The target is a Tat pathway signal sequence domain protein from Hyphomicrobiaceae, possibly a single domain of it.

Target sequence: MLLLGLGTAVAEEGNIAIELNKLEAHDKDCRAYFVIDNKNDNSYETLKLDIVLFRPDGVIGQRFAVELAPLKAKKRTVKLFDVAGTACDEVGSFLINEVLECKADSGEVSDCLQDISVSSRTDNQLTK

Starting minibinder sequence: MKRYAIDDEGRYYLEEEDDGRYLLYDREGKELAAFPPYDPDDPDDDGAAAAQIFPLSDEDFEAAKKLVRELRAQQ

Structure prediction before any mutation:
Amino acid sequence: MLLLGLGTAVAEEGNIAIELNKLEAHDKDCRAYFVIDNKNDNSYETLKLDIVLFRPDGVIGQRFAVELAPLKAKKRTVKLFDVAGTACDEVGSFLINEVLECKADSGEVSDCLQDISVSSRTDNQLTK
Amino acid sequence: MKRYAIDDEGRYYLEEEDDGRYLLYDREGKELAAFPPYDPDDPDDDGAAAAQIFPLSDEDFEAAKKLVRELRAQQ
């Protein structure tokens, strides 16, 4: 009865929660707003992500890196990036393909992707 | 429309846009980064946050960021 399905229907919460908050047209580019909630006691000096952008039909449209750090311990941070050469209606979804570098105040961290949770307030998915 | 080379070989160049952004292009005109305008009244604005479109290398991306900061400091 209560044993079924609760864990399978909900992505596990990571301590670095990354939310795609808004997409906003800006000239010929699409401006993406990310809200990052660092629930860890660590601050992060580097959190560089490899992101794949899929077009609405599912074909890869762009691949790019973003640096989300610095991220203070126990704090929400807003970052925005213009996705060069891509209009917002050409965005289907974003995939965090890989964490390219992750460095906390305590040193390098090798499992940051496992500690990331993703969500979206838009019609466009953010996945890992 | 002033262009600023980031390297001696002219592999990439920046152009300042009317909206205060700097756009980084390769020789074929592919846009590889869009550096937002600096807002000195926003304490979280570092003046050089941009998505780095692959295959732009880390070294060339950092060179572009440095030049954008230098250009804005002259304004």

All structures and effects described here are predictions from a structural model, and none has been verified by experiment.

The first design applied D19L/Y25F/I53L to the starting binder, which served as the baseline. D19 had hydrogen-bonded to target H26, Y25 had hydrogen-bonded to target K28, and I53 had rested against target Q62, F64 and A84. According to the structural model, these replacements greatly decreased binding. No reliable binding arrangement emerged. They removed hydrogen-bonding groups and reshaped a nonpolar contact at the same time, so the blame could not be divided.

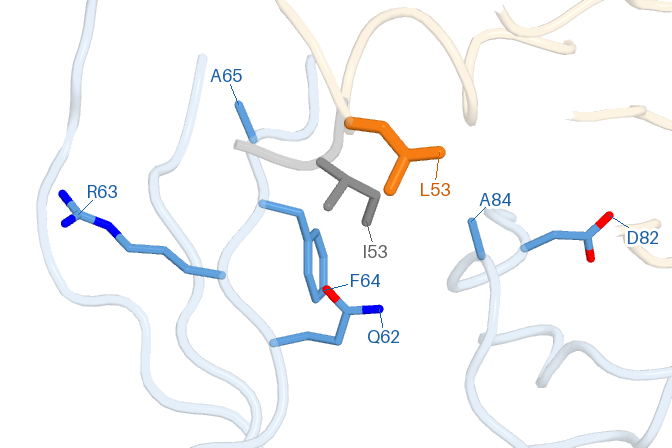
I53L overlaid on the baseline's pose near target Q62, F64 and A84, with the old side chain in gray, the new one in orange and target residues in blue. These views use one predicted model apiece and draw its polar contacts as dashes; the text counts only contacts that most of the models share.

L23A shortened a binder strand residue that had only grazed target K28 and D29. With this replacement, the complex was predicted to be less stable. A23 made no lasting contact, and binder R21 lost its salt bridge to target D27. The leucine may have helped to position its neighbor on the strand.

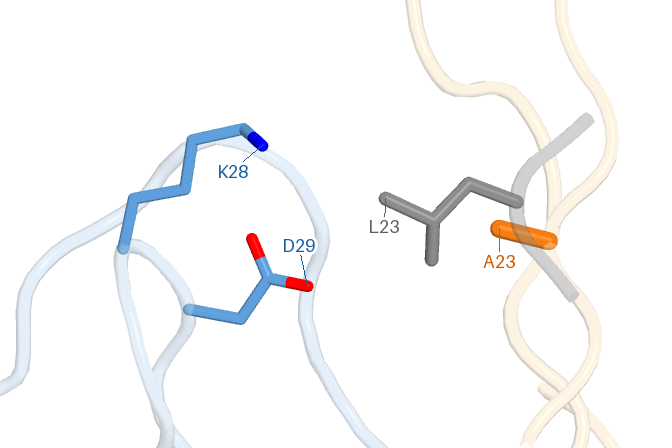
L23A beside target K28 and D29.

Next came Y25R/Q52Y/V68A. Binder Y25 had bonded to target K28, while Q52, in a loop, had hydrogen-bonded to target K48 and met target A65 through packing and a backbone hydrogen bond. V68, in the helix, had no persistent contact. The computed call was much worse. Y52 kept its hold on A65, but the bonds to K28 and K48 disappeared. Binder A50, A51 and F54 gained contacts with target E67, V66 and D50, respectively, while A51 and I53 left target F64 and D19 released target H26. The loop seemed to have shifted, though no single replacement could be held responsible.

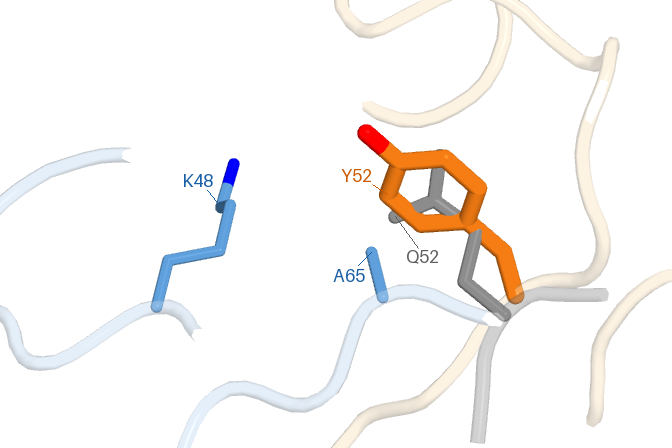
Q52Y with target K48 and A65.

R21T replaced a binder strand arginine that had lain against target H26 and formed salt bridges with target D27, D29 and D82, despite the nearby positive charge of target R31. This amounted to a large downgrade in predicted binding, and the model could not place the binder with confidence. Threonine is short and neutral, so it probably could neither reach the acidic cluster nor complement its charge.

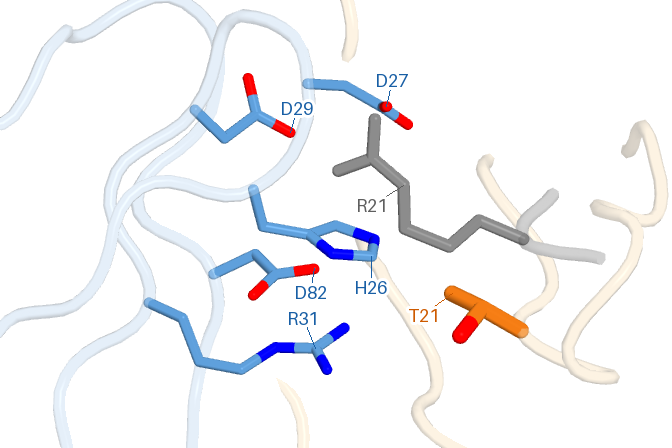
R21T among target H26, D27, D29, R31 and D82.

D19S/I53M/F54I changed the binder's partner for target H26, its contact with target Q62, F64 and A84, and the adjacent loop phenylalanine. F54 had packed against target R63, F64 and A65 and shared a backbone hydrogen bond with R63. Modelled with the target, this variant seemed a far weaker binder and had no dependable pose. Losing the flat aromatic ring was a plausible cause, but the replacements had not been separated.

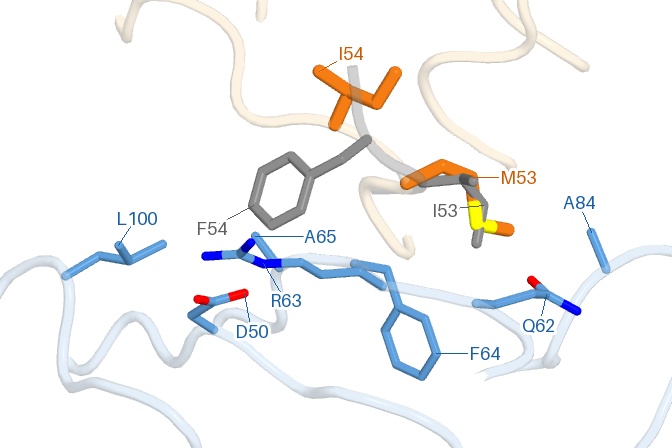
F54I and I53M near target Q62, R63, F64, A65 and A84.

F54Y added only a hydroxyl to the binder ring that had lain along target R63, F64 and A65. The model indicated a steep decrease in binding and offered no trustworthy arrangement. A hydroxyl needs room and a hydrogen-bonding partner, so it may have been costly here, but the contacts did not reveal why the effect was so large.

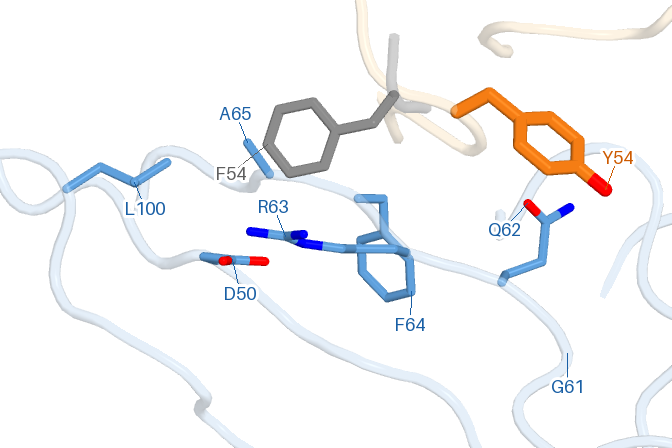
F54Y overlaid on the baseline's pose, with target D50, R63, F64, A65 and L100.

F54D exchanged the same ring, with its packing along target R63 to A65, for a small acidic group. Once the binder acquired it, the complex was expected to be far less stable. The binder's placement was again uncertain. Aspartate offers little nonpolar surface, and its charge may also have been unwelcome near target D50.

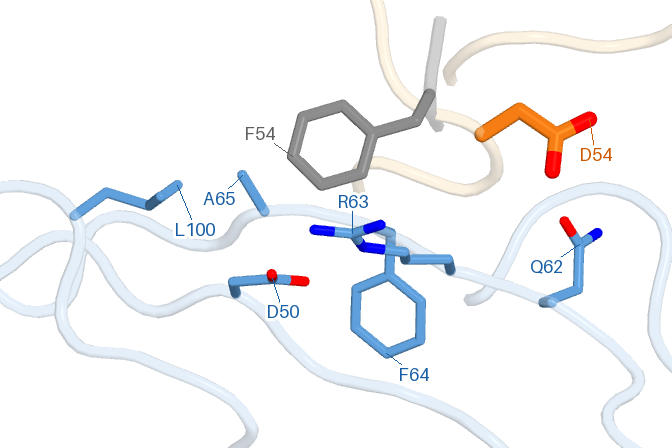
F54D overlaid on the baseline's pose near target D50, R63, F64 and A65.

I53M was then tested alone, at the loop position that had touched target Q62, F64 and A84. The predicted verdict was better, and this design became the baseline. M53 kept those contacts and also reached target V83, while binder A34 came to rest against target D82. Methionine is unbranched and flexible, which probably let it extend further into this largely nonpolar patch. Its presence in the earlier D19S/I53M/F54I design shifted suspicion there toward the other replacements, or the combination.

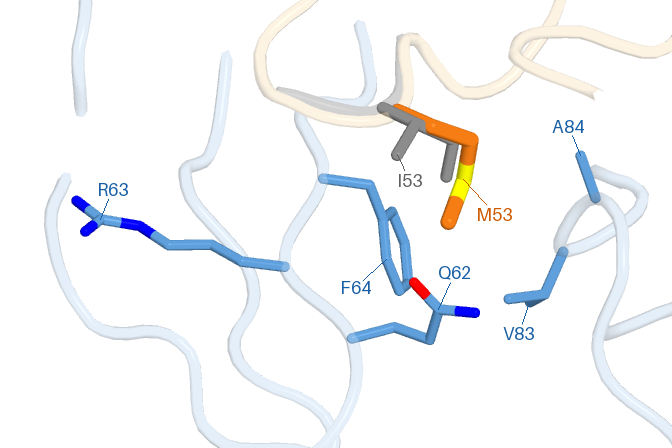
I53M with target Q62, F64, V83 and A84.

M53L put leucine in place of the methionine that now spanned target Q62, F64, V83 and A84. In the model, this was a severe downgrade to binding, with no credible pose. Isoleucine and methionine had both been accommodated, so nonpolar character was evidently not enough. Leucine branches further from the backbone than isoleucine does, and that shape may have fitted poorly.

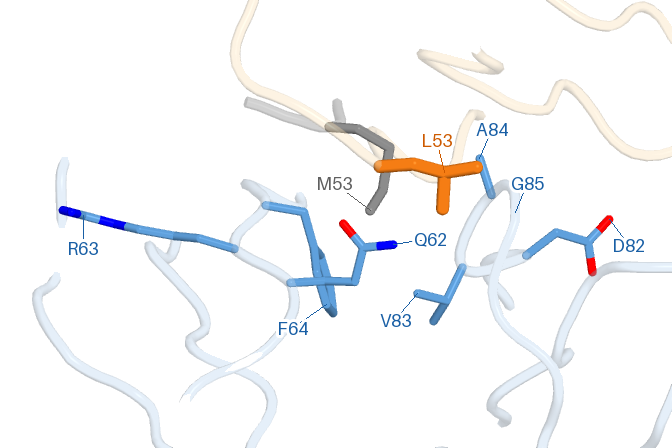
M53L overlaid on the baseline's pose near target Q62, F64, V83 and A84.

In Y25Q/L32W/A50W, the binder's hydrogen-bond partner for target K28 was replaced along with two marginal residues. L32, on a strand, had brushed target A84, and A50, in a loop, had brushed target A65 and F81. The modelled variant appeared to be a stronger binder and was carried forward as the baseline.

Q25 had no stable contact, W32 still only skimmed target A84, and W50 lightly touched target A65, V66 and E67. Elsewhere, binder E31 gained packing against target G85 and A49 gained a backbone hydrogen bond to target L80, while Q52 lost its bond to target K48. The benefit may have come indirectly, from a better-seated backbone, and could not be credited to any one replacement. The bonds from Y25 and Q52 to the target lysines appeared dispensable.

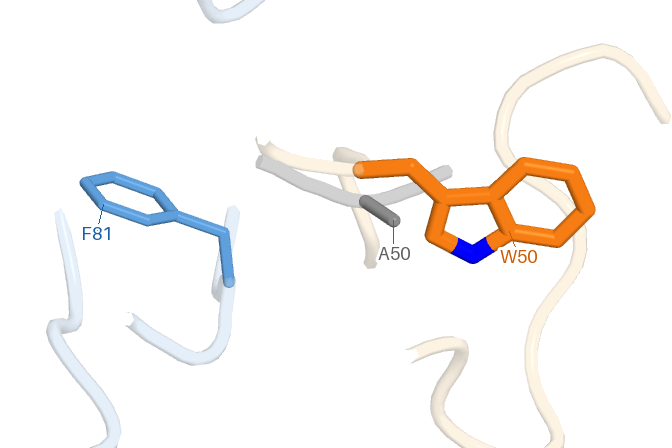
A50W with target F81.

D46V/A48G/D58K altered two binder loop residues and one in the helix. D46 had lightly touched target T77, V78 and K79, A48 had grazed target K79 and L80, and D58 had formed a salt bridge with target K48. By the model's account, binding fell sharply, and no convincing pose remained. The charge reversal at 58 could have turned attraction into repulsion, and glycine could have loosened the loop, but neither was tested alone.

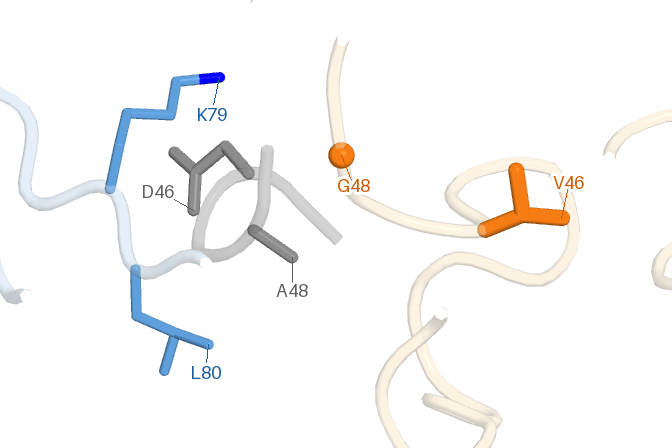
D46V and A48G overlaid on the baseline's pose beside target K79 and L80.

A34Q enlarged the binder strand alanine that had sat against target D82. With glutamine there, the computed complex was much less stable, and the binder had no well-defined position. Glutamine can hydrogen-bond to aspartate, but a gap suited to a methyl group probably left it too little room.

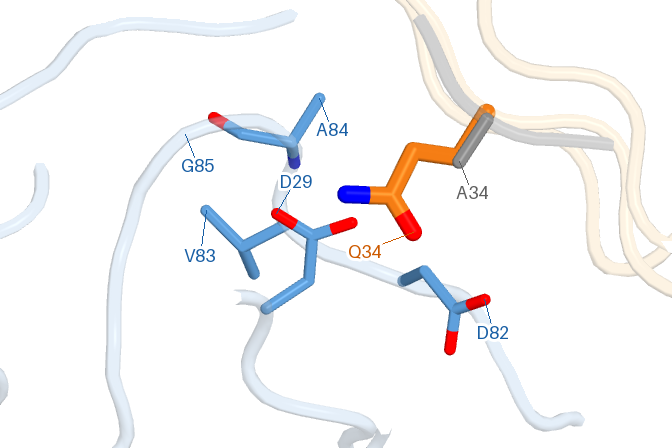
A34Q overlaid on the baseline's pose near target D29, D82, V83 and A84.

M53R introduced a positive charge where the binder's methionine had contacted target Q62, F64, V83 and A84. The model's call was far worse, without a reliable pose. Arginine is also long and flexible, but its charged tip would likely have been costly to bury against these mostly nonpolar residues.

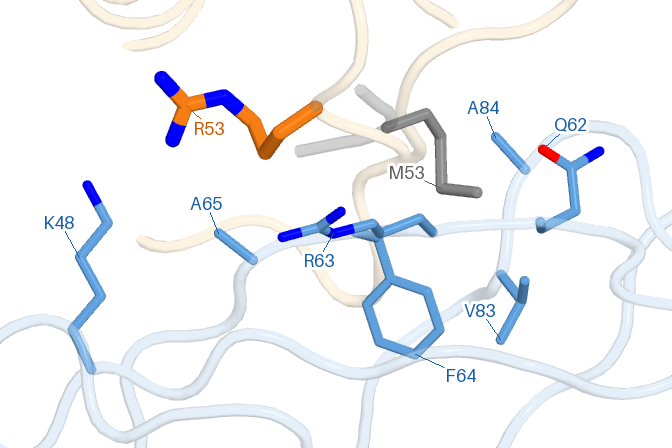
M53R overlaid on the baseline's pose near target Q62, R63, F64, V83 and A84.

G47V/A48S/F54Y changed three binder loop positions. G47 had made a backbone hydrogen bond to target L80, A48 had skimmed target K79 and L80, and F54 had lain along target R63 to A65. The set represented a major downgrade in expected binding. S48 and Y54 kept their predecessors' contacts, and binder D45 gained a salt bridge to target K79. However, both V47 and A49 lost their backbone bonds to L80, while E31 left target G85 and A51 left target F64.

Glycine allows backbone angles that valine resists, so G47V may have distorted the loop, although it was not isolated. Tyrosine could evidently occupy position 54 in this setting, which argued against a simple clash as the explanation for F54Y alone.

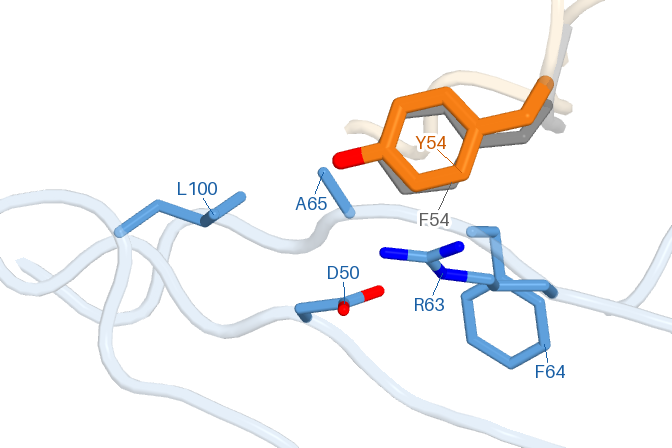
F54Y with target D50, R63, F64, A65 and L100.

D19H replaced the binder loop aspartate that had hydrogen-bonded to target H26. In the modelled complex, the variant looked like a much weaker binder, and its placement was unresolved. A compact carboxylate is a good hydrogen-bond acceptor for histidine, and a bulkier, mostly neutral ring probably could not reproduce that pairing. The earlier leucine and serine variants were consistent with this, though both carried other replacements.

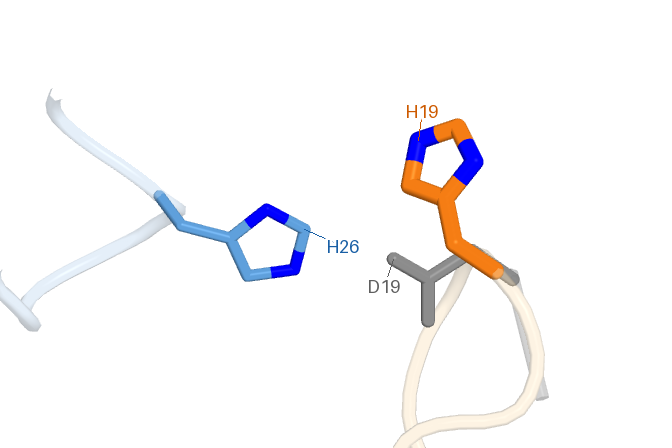
D19H overlaid on the baseline's pose beside target H26.

E31K/G47N/M53N began at binder E31, a loop residue near the like-charged target D29 that had packed against target A84 and G85 and hydrogen-bonded to the G85 backbone. It also replaced G47, which had bonded to target L80, and M53, which had covered the patch around target F64. The structural model predicted a large loss of binding and found no secure pose. Any attraction between lysine and D29 was apparently insufficient, perhaps because the backbone bonds were disturbed or a short, polar asparagine could not stand in for methionine.

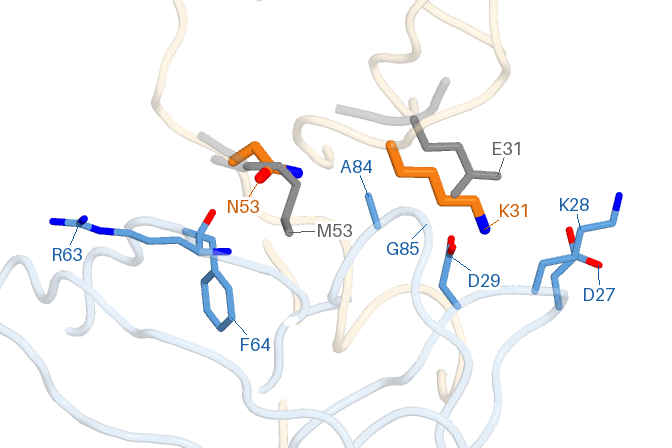
M53N and E31K overlaid on the baseline's pose near target D29, F64, A84 and G85.

The best design overall carried Y25Q/L32W/A50W/I53M. It was predicted to bind far better than the starting binder, with a confidently modelled interface.

Final sequence: MKRYAIDDEGRYYLEEEDDGRYLLQDREGKEWAAFPPYDPDDPDDDGAAWAQMFPLSDEDFEAAKKLVRELRAQQ

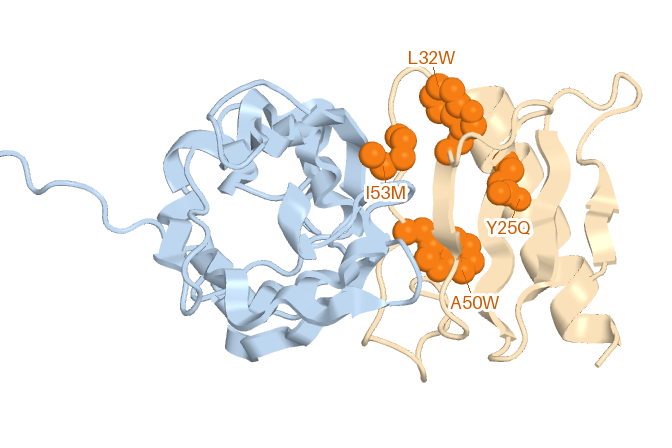
The whole final complex, with the target in pale blue, the binder in pale orange and the side chains that differ from the start as orange spheres.

The predictions favored a binder that paired its backbone with the target's strands and fitted side chains closely beside them. Binder Q52 and F54 bonded to the backbone of target A65 and R63, while G47 and A49 bonded to that of target L80. Position 53 did best with a slender, nonpolar methionine against target F64, V83 and A84, and position 54 with phenylalanine. At the polar end of the site, the model preferred arginine at 21 for target D29 and D82, aspartate at 19 for target H26, and a small alanine at 34 against D82. Keeping G47, E31 and D58, the last paired with target K48, also looked prudent, although that evidence came only from combined replacements.

The predictions disfavored leucine or arginine at 53, tyrosine or aspartate at 54, threonine at 21, histidine at 19, glutamine at 34 and trimming L23 to alanine. They left room for change at 25, 32 and 50, where glutamine and two tryptophans were favored as a set.